Q: What surface of the target does the binder cover?

A: The target is an ANTAR domain-containing protein from Pseudonocardiaceae, and the binder, a nanobody, covers a patch of helices, strands and loops rich in acidic residues. All structures and outcomes here come from computational prediction, so real binding may differ.

Q: Here are the sequences, numbered sequentially rather than by an antibody scheme.

Target: MPNESSVNGYLDEVNAALAALTETLETESGDEELLDAVCAQAVRAIPDADLASVTAIHTGRPRTAASTDDRTEEIDRAQYALGDGPCLEAARSGEIVRLSMPAADQAWPDFAATARKLGVGSYLAAPLHIDETLSGALNLFGFGDHGFRDSDSELLKLYTTVVSSSLRAARRYRDTRRLVVQLEEAMRTRGVIEQAKGILMAVHKVSADDAFRLLVTESQHSNTKLHEVASHFVHSVVSGHENRLGAVESG

Starting binder: QVQLVESGGGLVQAGGSLRLSCAASRRISDDYAMAWFRQAPGKEREFVAKIKLSSGGITYGDSVKGRFTISRDNAEYLVYLQMDSLKPEDTAVYYCAAMPIGSTRRYSREAAYWGQGTQVTVSS

Predicted structure:
């Protein structure tokens, strides 16, 4: 068992890593910055880990979404090319995969050869579950053939639980913000359409419904979005230009 | 450019102790781990121990665990390897290395730095 000082040191590093990740979320960082932080803080928090990457699987297609180093991307690509490997196994099974490279030689010889060539002697991966369409794994790579300790696995499990929750929160926040932007645009475009309707009602002495139908007809005729037709009309009227919508017809 | 210089090697009887030192020519970034590797004649280079400069996290190779201790002196830019209960199998050239651990943000190409090595010979 590690001594009390050693355990307190690990807990302090995990707490610091989680705090930094939370701060990254609060600054409204993009997905890339968030996943980069996930990788960097995992290396900081897990004593035996030296490099990290995130594998993202969207609709069954894996890619490296973040990494701390080009070496990890090459190792990751070896797995993707074969459709088999320890990160893919972690994601599919929902279980942590922990390996030294000799053990990996039996299960995933191409992965092991690539990792060894690049100086990696130990591997640890934990699944990440974000939603129905986006899952993956957090991959840790160690220099030296130590195989990672049980304590590394337990720390990683805790870390990935928080990371998965944080990633889901970040996606929900961004989706909500995107919806707010869409609503604001819809409200703005409705405003200009109501202005155009009001002018057409006055010019042609028609109902609001008939004025709206005039705008729709012009939108269809010119293959132009309704709010653009309305905006151009209002601008034309304000500037004194003639336009087809404003023209008075006999009948 | 960082230069690493090992010292403290030599000849020792089995069961004895040695303390290796690695001096850096300037402060090494917290984005590095300081490591010891060894290479016996005709064998591949073997990982011995490392200490991460950011956290103080320590990892030992299985063959030296419990007998070797890695430590550092931040004020002096020194890393030590205390080797106790030495065996003839510990005979090797010992190399100090500064190895970049994962950096922030995409695709750092930070260089590793290696010392020239110091000979440790353990006689029976």
């Amino acid at each position: 068992m590690p001594n009390e000082s050693s355990v307190n040191g690990y807990l302090d590093e995990v707490n610091a890593a989680l705090a930094a990740l939370t701060e990254t979320l609060e600054t409204e960082s993009g997905d890339e910055e968030l996943l980069d932080a996930v990788c960097a803080q995992a290396v900081r928090a897990i004593p035996d880990a030296d490099l990290a990457s995130v594998t993202a699987i969207h609709t069954g297609r894996p890619r490296t979404a973040a990494s701390t180093d080009d070496r990890t991307e090459e190792i990751d690509r070896a797995q993707y090319a074969l459709g088999d490997g320890p990160c893919l196994e972690a994601a599919r099974s929902g279980e942590i995969v922990r390996l030294s490279m000799p053990a990996a030689d039996q299960a995933w010889p191409d992965f092991a050869a690539t990792a060894r060539k690049l100086g990696v002697g130990s591997y640890l991966a934990a699944p990440l579950h974000i939603d129905e369409t986006l899952s993956g794994a957090l991959n840790l790579f160690g220099f030296g053939d130590h195989g990672f300790r049980d304590s590394d696995s337990e720390l990683l499990k805790l870390y990935t639980t928080v990371v998965s929750s944080s990633l889901r929160a970040a996606r929900r926040y961004r989706d909500t913000r995107r919806l707010v932007v869409q609503l604001e645009e819809a409200m703005r475009t409705r405003g200009v359409i109501e202005q155009a309707k009001g002018i057409l009602m006055a010019v042609h002495k028609v109902s609001a419904d008939d004025a709206f139908r005039l705008l729709v007809t012009e939108s269809q005729h010119s293959n132009t979005k309704l709010h653009e037709v309305a905006s151009h009309f209002v601008h034309s009227v304000v500037s004194g230009h003639e336009n087809r919508l404003g023209a008075v017809e006999s009948g | 450019q960082v230069q690493l210089v090992e010292s403290g090697g030599g000849l020792v009887q089995a069961g004895g102790s040695l303390r290796l030192s690695c001096a850096a020519s300037r402060r090494i970034s917290d984005d590095y781990a300081m490591a010891w590797f060894r290479q016996a004649p005709g064998k591949e280079r073997e990982f011995v121990a490392k200490i991460k400069l950011s956290s103080g996290g320590i990892t030992y190779g299985d063959s030296v665990k419990g007998r070797f201790t890695i430590s550092r002196d931040n004020a002096e830019y020194l890393v030590y390897l205390q080797m106790d209960s030495l065996k003839p199998e510990d005979t090797a050239v010992y190399y100090c290395a500064a190895m970049p651990i994962g950096s922030t943000r995409r695709y750092s190409r930070e260089a590793a730095y290696w010392g020239q090595g110091t000979q440790v010979t353990v006689s029976s």

The first round makes K52Q and S108G in the binder. K52, in CDR2, hydrogen-bonds to the target backbone at V43, I46 and A49; S108, in CDR3, grazes the target's D69. Is this variant predicted to bind less well?

A: Yes, much weaker binding is predicted, with no reliable pose. Losing lysine's charged tip is a plausible cause, but the substitutions aren't separated.

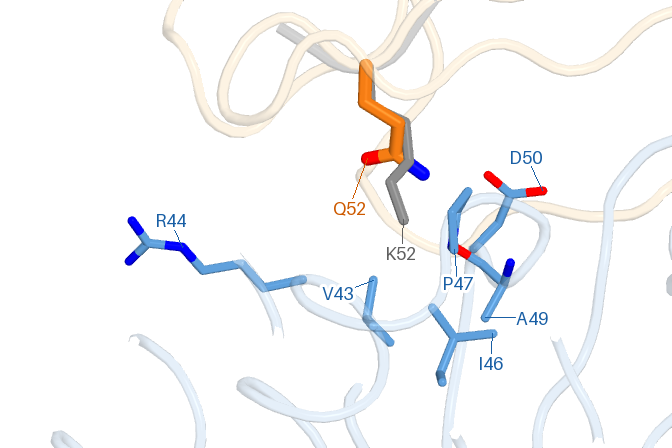
K52Q overlaid on the earlier pose near target V43, I46 and A49, with the old side chain gray, the new one orange and target residues blue. Dashes in these pictures mark polar contacts in a single prediction; the discussion ignores those that don't recur across predictions.

Q: If K52I were the only change, at that same backbone-binding lysine, would binding stay the same?

A: No, it is predicted to drop sharply, with no convincing placement. Isoleucine's side chain cannot donate hydrogen bonds, which probably matters here.

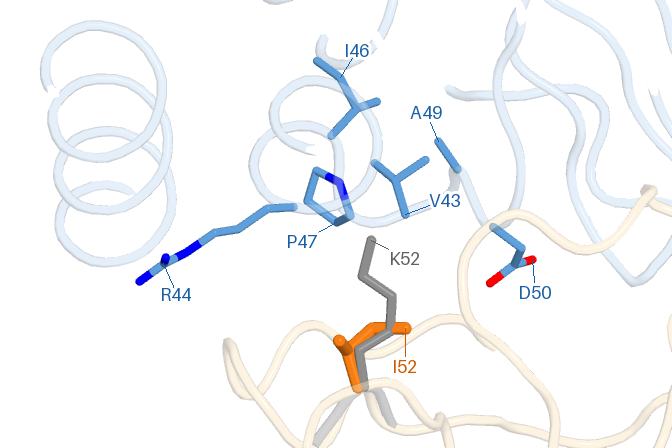
K52I overlaid on the earlier pose near target V43, I46 and A49.

Q: In CDR3, I101 rests against the target's D50, while R105 has no stable contact. Is binding gained or reduced with I101L and R105V?

A: Greatly reduced, in the prediction, and the pose is uncertain. Leucine branches differently and may fit poorly, though either substitution could be responsible.

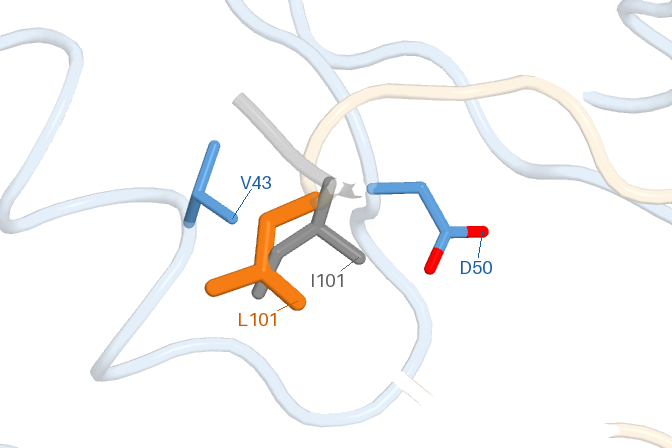
I101L overlaid on the earlier pose near target V43 and D50.

Q: I only have budget for improvements. Does K52N, again at the lysine gripping the target backbone, qualify?

A: It doesn't; predicted binding collapses and no pose is dependable. Asparagine can donate hydrogen bonds but is short and neutral, suggesting that this site needs lysine's reach, its charge or both.

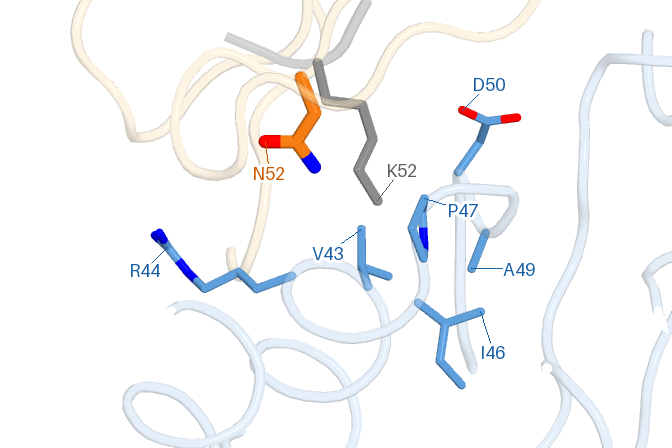
K52N near target V43, I46 and A49.

Q: I101 lies against the target's D50, and Y107 brushes its D70. Would swapping in I101L with Y107S improve our hit?

A: No, a large predicted setback, without a clear pose. I101L is common to two failures, making it suspect, though not isolated.

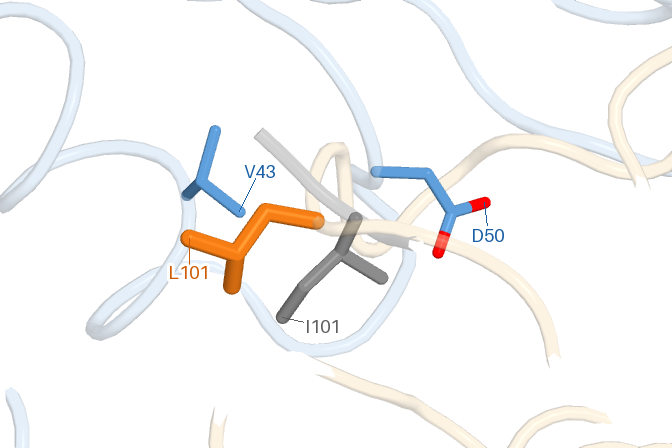
I101L overlaid on the earlier pose beside target V43 and D50.

Q: Characterise R105V with Y107L. R105 has no lasting contact, and Y107 only skims the target's D70.

A: Improved predicted binding; this becomes the best design so far. Neither new residue makes a steady contact, but the binder's R106 now packs against the target's T68. The pair may help CDR3 settle, and neither earns individual credit.

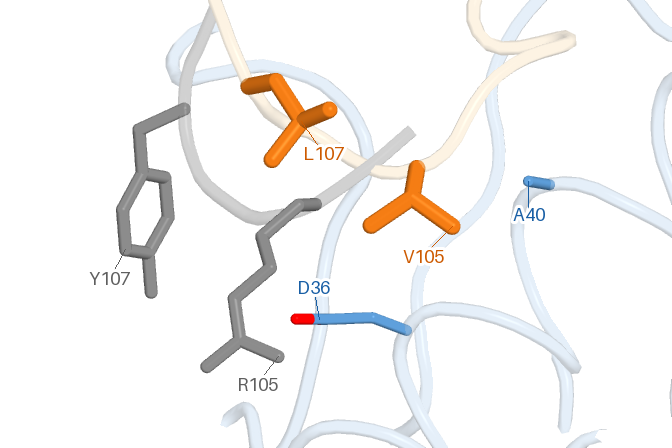
R105V and Y107L near target D36 and A40, with the old binder overlaid on the new pose.

Q: Building on that, the backbone of S103 hydrogen-bonds to the target's R44. Is the S103Y variant expected to bind less well?

A: Yes, far weaker binding is expected, with no trustworthy pose. A bulky ring may not fit so close to the target's helix.

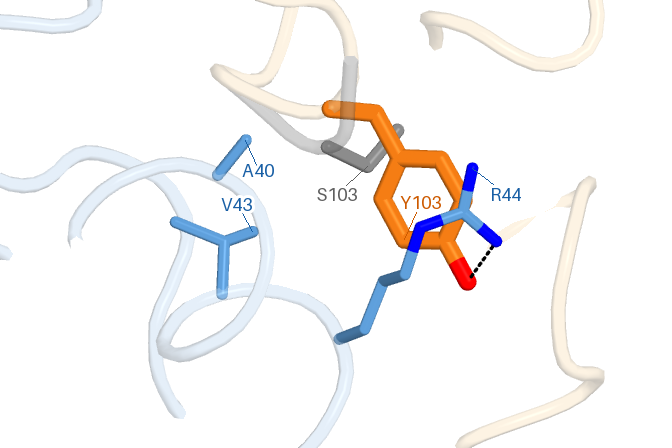
S103Y near target A40, V43 and R44.

Q: R109, in CDR3, hardly reaches the target's D70. With R109F alone, would binding remain the same?

A: No, it is expected to fall steeply, leaving the placement uncertain. So faint a contact explains little; positive charge may help near this acidic surface.

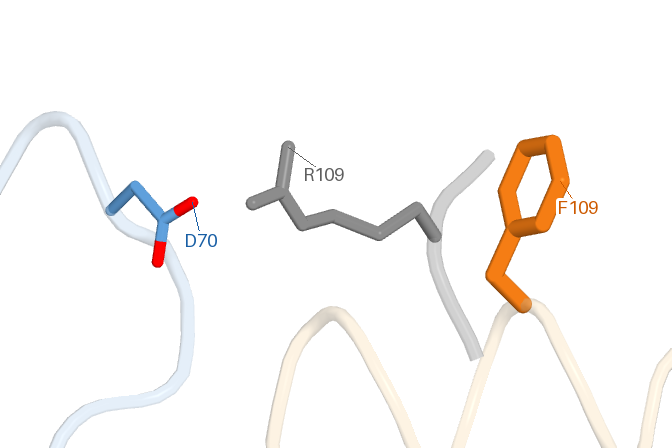
R109F near target D70.

Q: Is binding gained or reduced with P100I and R109Y? P100 lightly touches the target's L51, R71 and F143, and R109 its D70.

A: Heavily reduced, as modelled, with no credible pose. An aromatic ring again replaces the arginine, but losing proline's rigidity could also unsettle CDR3.

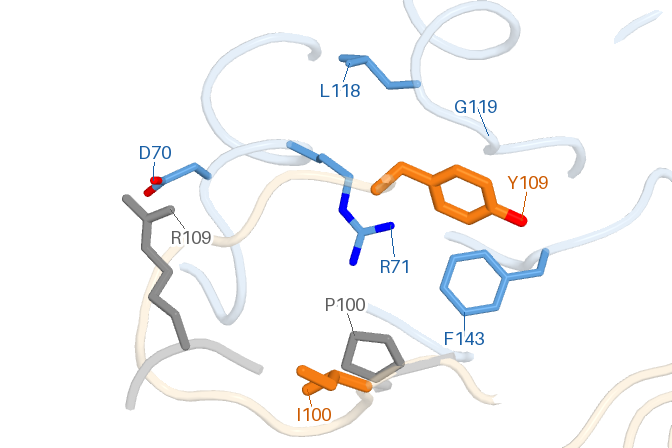
P100I and R109Y overlaid on the earlier pose near target D70, R71 and F143.

Q: S54, in CDR2, has no consistent contact. Does S54N earn a place in my budget?

A: It does; predicted binding rises greatly, and it is carried forward. N54 hydrogen-bonds to the target's E13 and R44 backbone and packs against R44, so the longer amide apparently spans a gap that serine cannot.

The pose also shifts. The binder's D31 gains a salt bridge with R44, its F47 meets the target's F143, and its K50 trades a backbone hydrogen bond at the target's D48 for one at P47. The binder's I101 and G102 let go of D50.

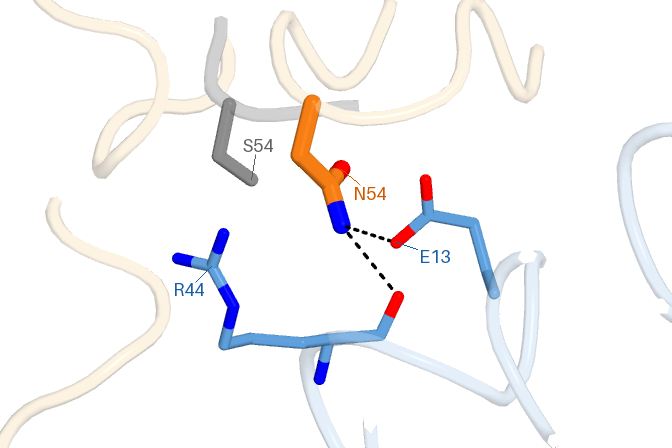
S54N with target E13 and R44.

Q: T104, in CDR3, packs against the target's D36. Would swapping in T104V improve our hit?

A: No, a severe predicted setback, with no reliable pose. Valine is similar in size but lacks the hydroxyl, which may matter beside an acidic residue.

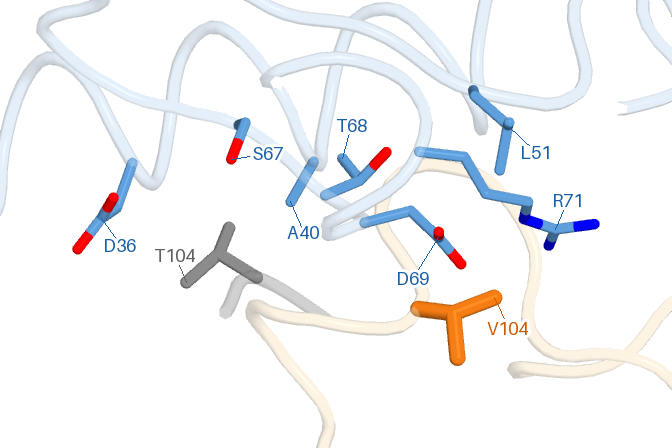
T104V overlaid on the earlier pose near target D36, A40 and T68.

Q: Characterise D31E with T104W. D31, in CDR1, forms that salt bridge with the target's R44, and T104 sits against its D36.

A: Badly impaired predicted binding. The pose changes: E31 scarcely reaches R44, while W104 lodges among target residues including L51, R71, L118, V120 and F143. The large ring may pull the binder out of position, though D31E could contribute.

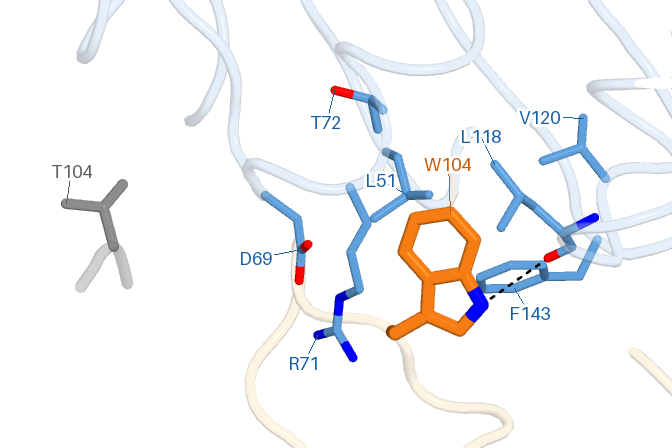
T104W among target L51, R71, L118, V120 and F143, with the old binder overlaid on the new pose.

Q: G57, in CDR2, grazes the target's Y10, and M99, in CDR3, packs against its F143. Is G57S with M99L predicted to bind less well?

A: No, better binding is predicted, and both substitutions are kept. S57 packs against the target's P47 and L99 retains F143, although the binder's K50 loses its hydrogen bond to P47. Added packing or a stiffer CDR2 could explain the gain, as could leucine's fit.

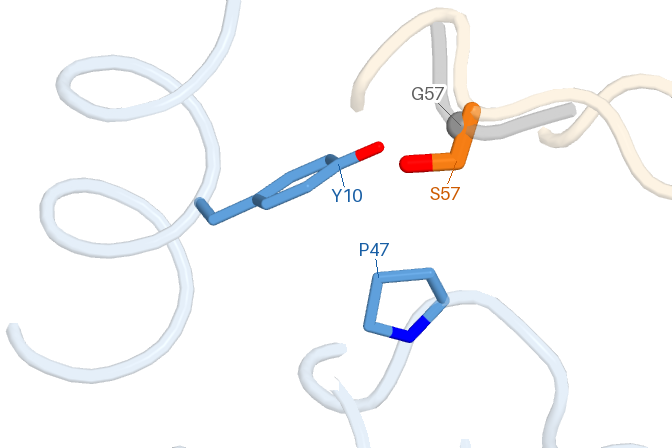
G57S near target Y10 and P47.

Q: T104 now touches the target's D36 and T68. V105 pairs backbones with its S67 and packs against D69 and D70. With T104V and V105R, would binding remain the same?

A: Yes, about the same in the prediction, so neither is adopted. R105 keeps the backbone bond and adds salt bridges to the target's D70 and E73, but V104 loses T68 and the binder's L107 loses D36. Gains may offset losses, or the updated design may tolerate V104 better.

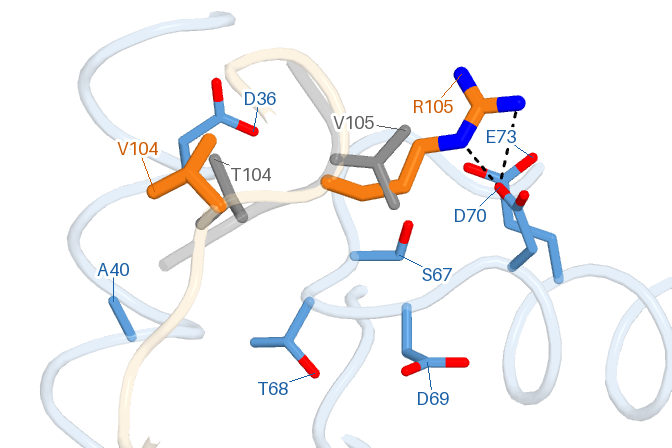
T104V and V105R near target D36, S67, T68, D70 and E73.

Q: S103 now just skims the target's A40 and T68. Is binding gained or reduced with S103V?

A: Neither; predicted binding is essentially unchanged, and serine stays. Valine makes the same faint contacts. Given the earlier tyrosine result, there seems to be room only for something small.

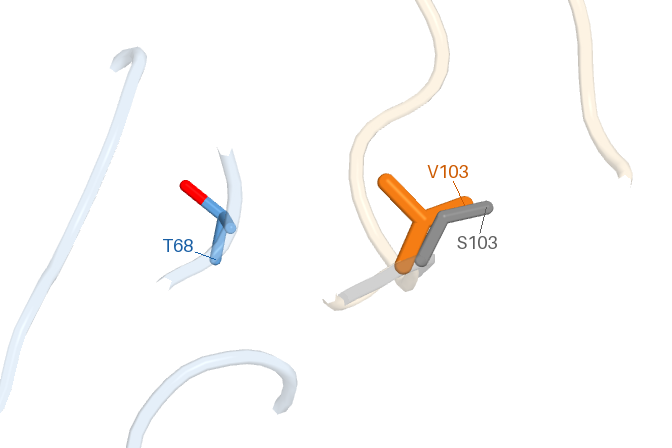
S103V near target T68.

Q: S108 has no steady contact. Does S108G alone qualify for my budget?

A: It doesn't; predicted binding plunges, with no convincing pose. Contacts don't explain this, but glycine may make CDR3 too flexible. It also means the first round's loss can't be pinned on K52Q.

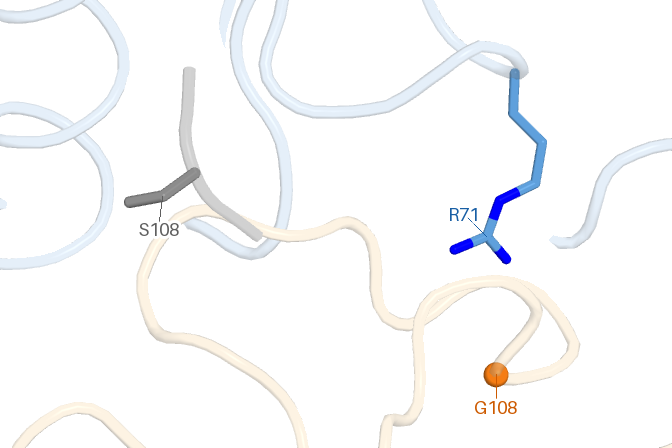
S108G overlaid on the earlier pose near target R71.

Q: D31 pairs with the target's R44. T59, in CDR2, hydrogen-bonds to its D48 and packs against H146. Would swapping in D31A with T59D improve our hit?

A: No, a major predicted setback, with no dependable pose. Alanine removes a salt bridge and aspartate puts negative charge beside D48; either could account for it.

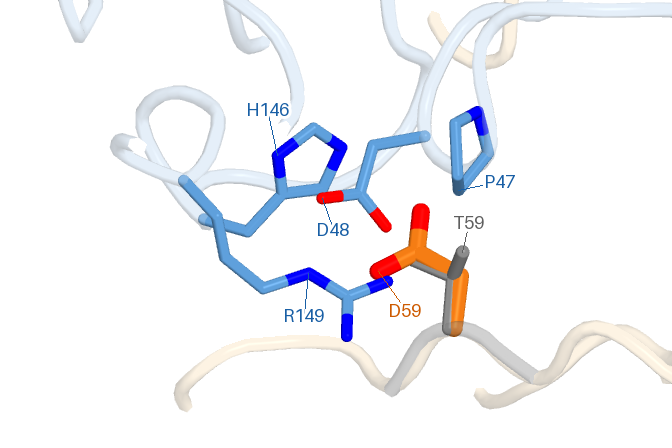
T59D overlaid on the earlier pose near target D48, H146 and R149.

Q: Which design comes out best overall?

A: The one carrying S54N, G57S, M99L, R105V and Y107L. It is predicted to bind far better than the start, with a confidently modelled interface.

Its sequence: QVQLVESGGGLVQAGGSLRLSCAASRRISDDYAMAWFRQAPGKEREFVAKIKLNSGSITYGDSVKGRFTISRDNAEYLVYLQMDSLKPEDTAVYYCAALPIGSTVRLSREAAYWGQGTQVTVSS

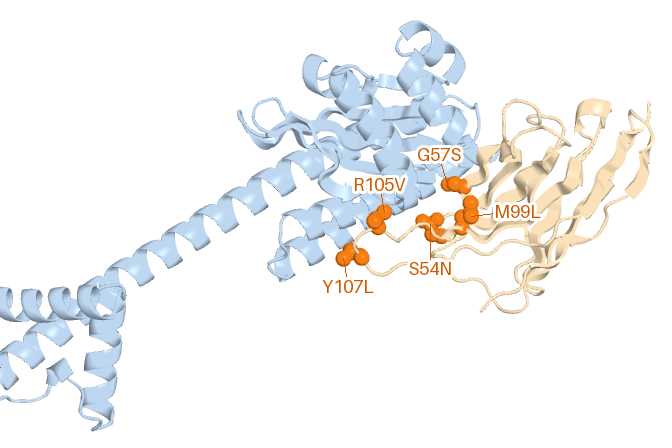
The final complex, target pale blue and binder pale orange, with side chains that differ from the start as orange spheres.

Q: What does this target want from a binder?

A: The predictions favor a polar CDR2 grip: lysine at binder position 52 for the target backbone from V43 to A49, asparagine at 54 for E13 and R44, lysine at 50 for D50, and threonine at 59 for D48. The binder's D31 complements the target's R44, while its hydrophobic F47 and L99 cover F143.

In CDR3, they favor isoleucine at 101 against the target's V43 and R44, a small residue at 103, threonine at 104 beside D36, a backbone bond from 105 to S67, and arginine at 106 for E32 and D36.

They argue against replacing K52, against aromatic rings at 103 or 109, and against glycine at 108. Leucine at 101, tryptophan at 104 and aspartate at 59 are also suspect, though seen only alongside other substitutions.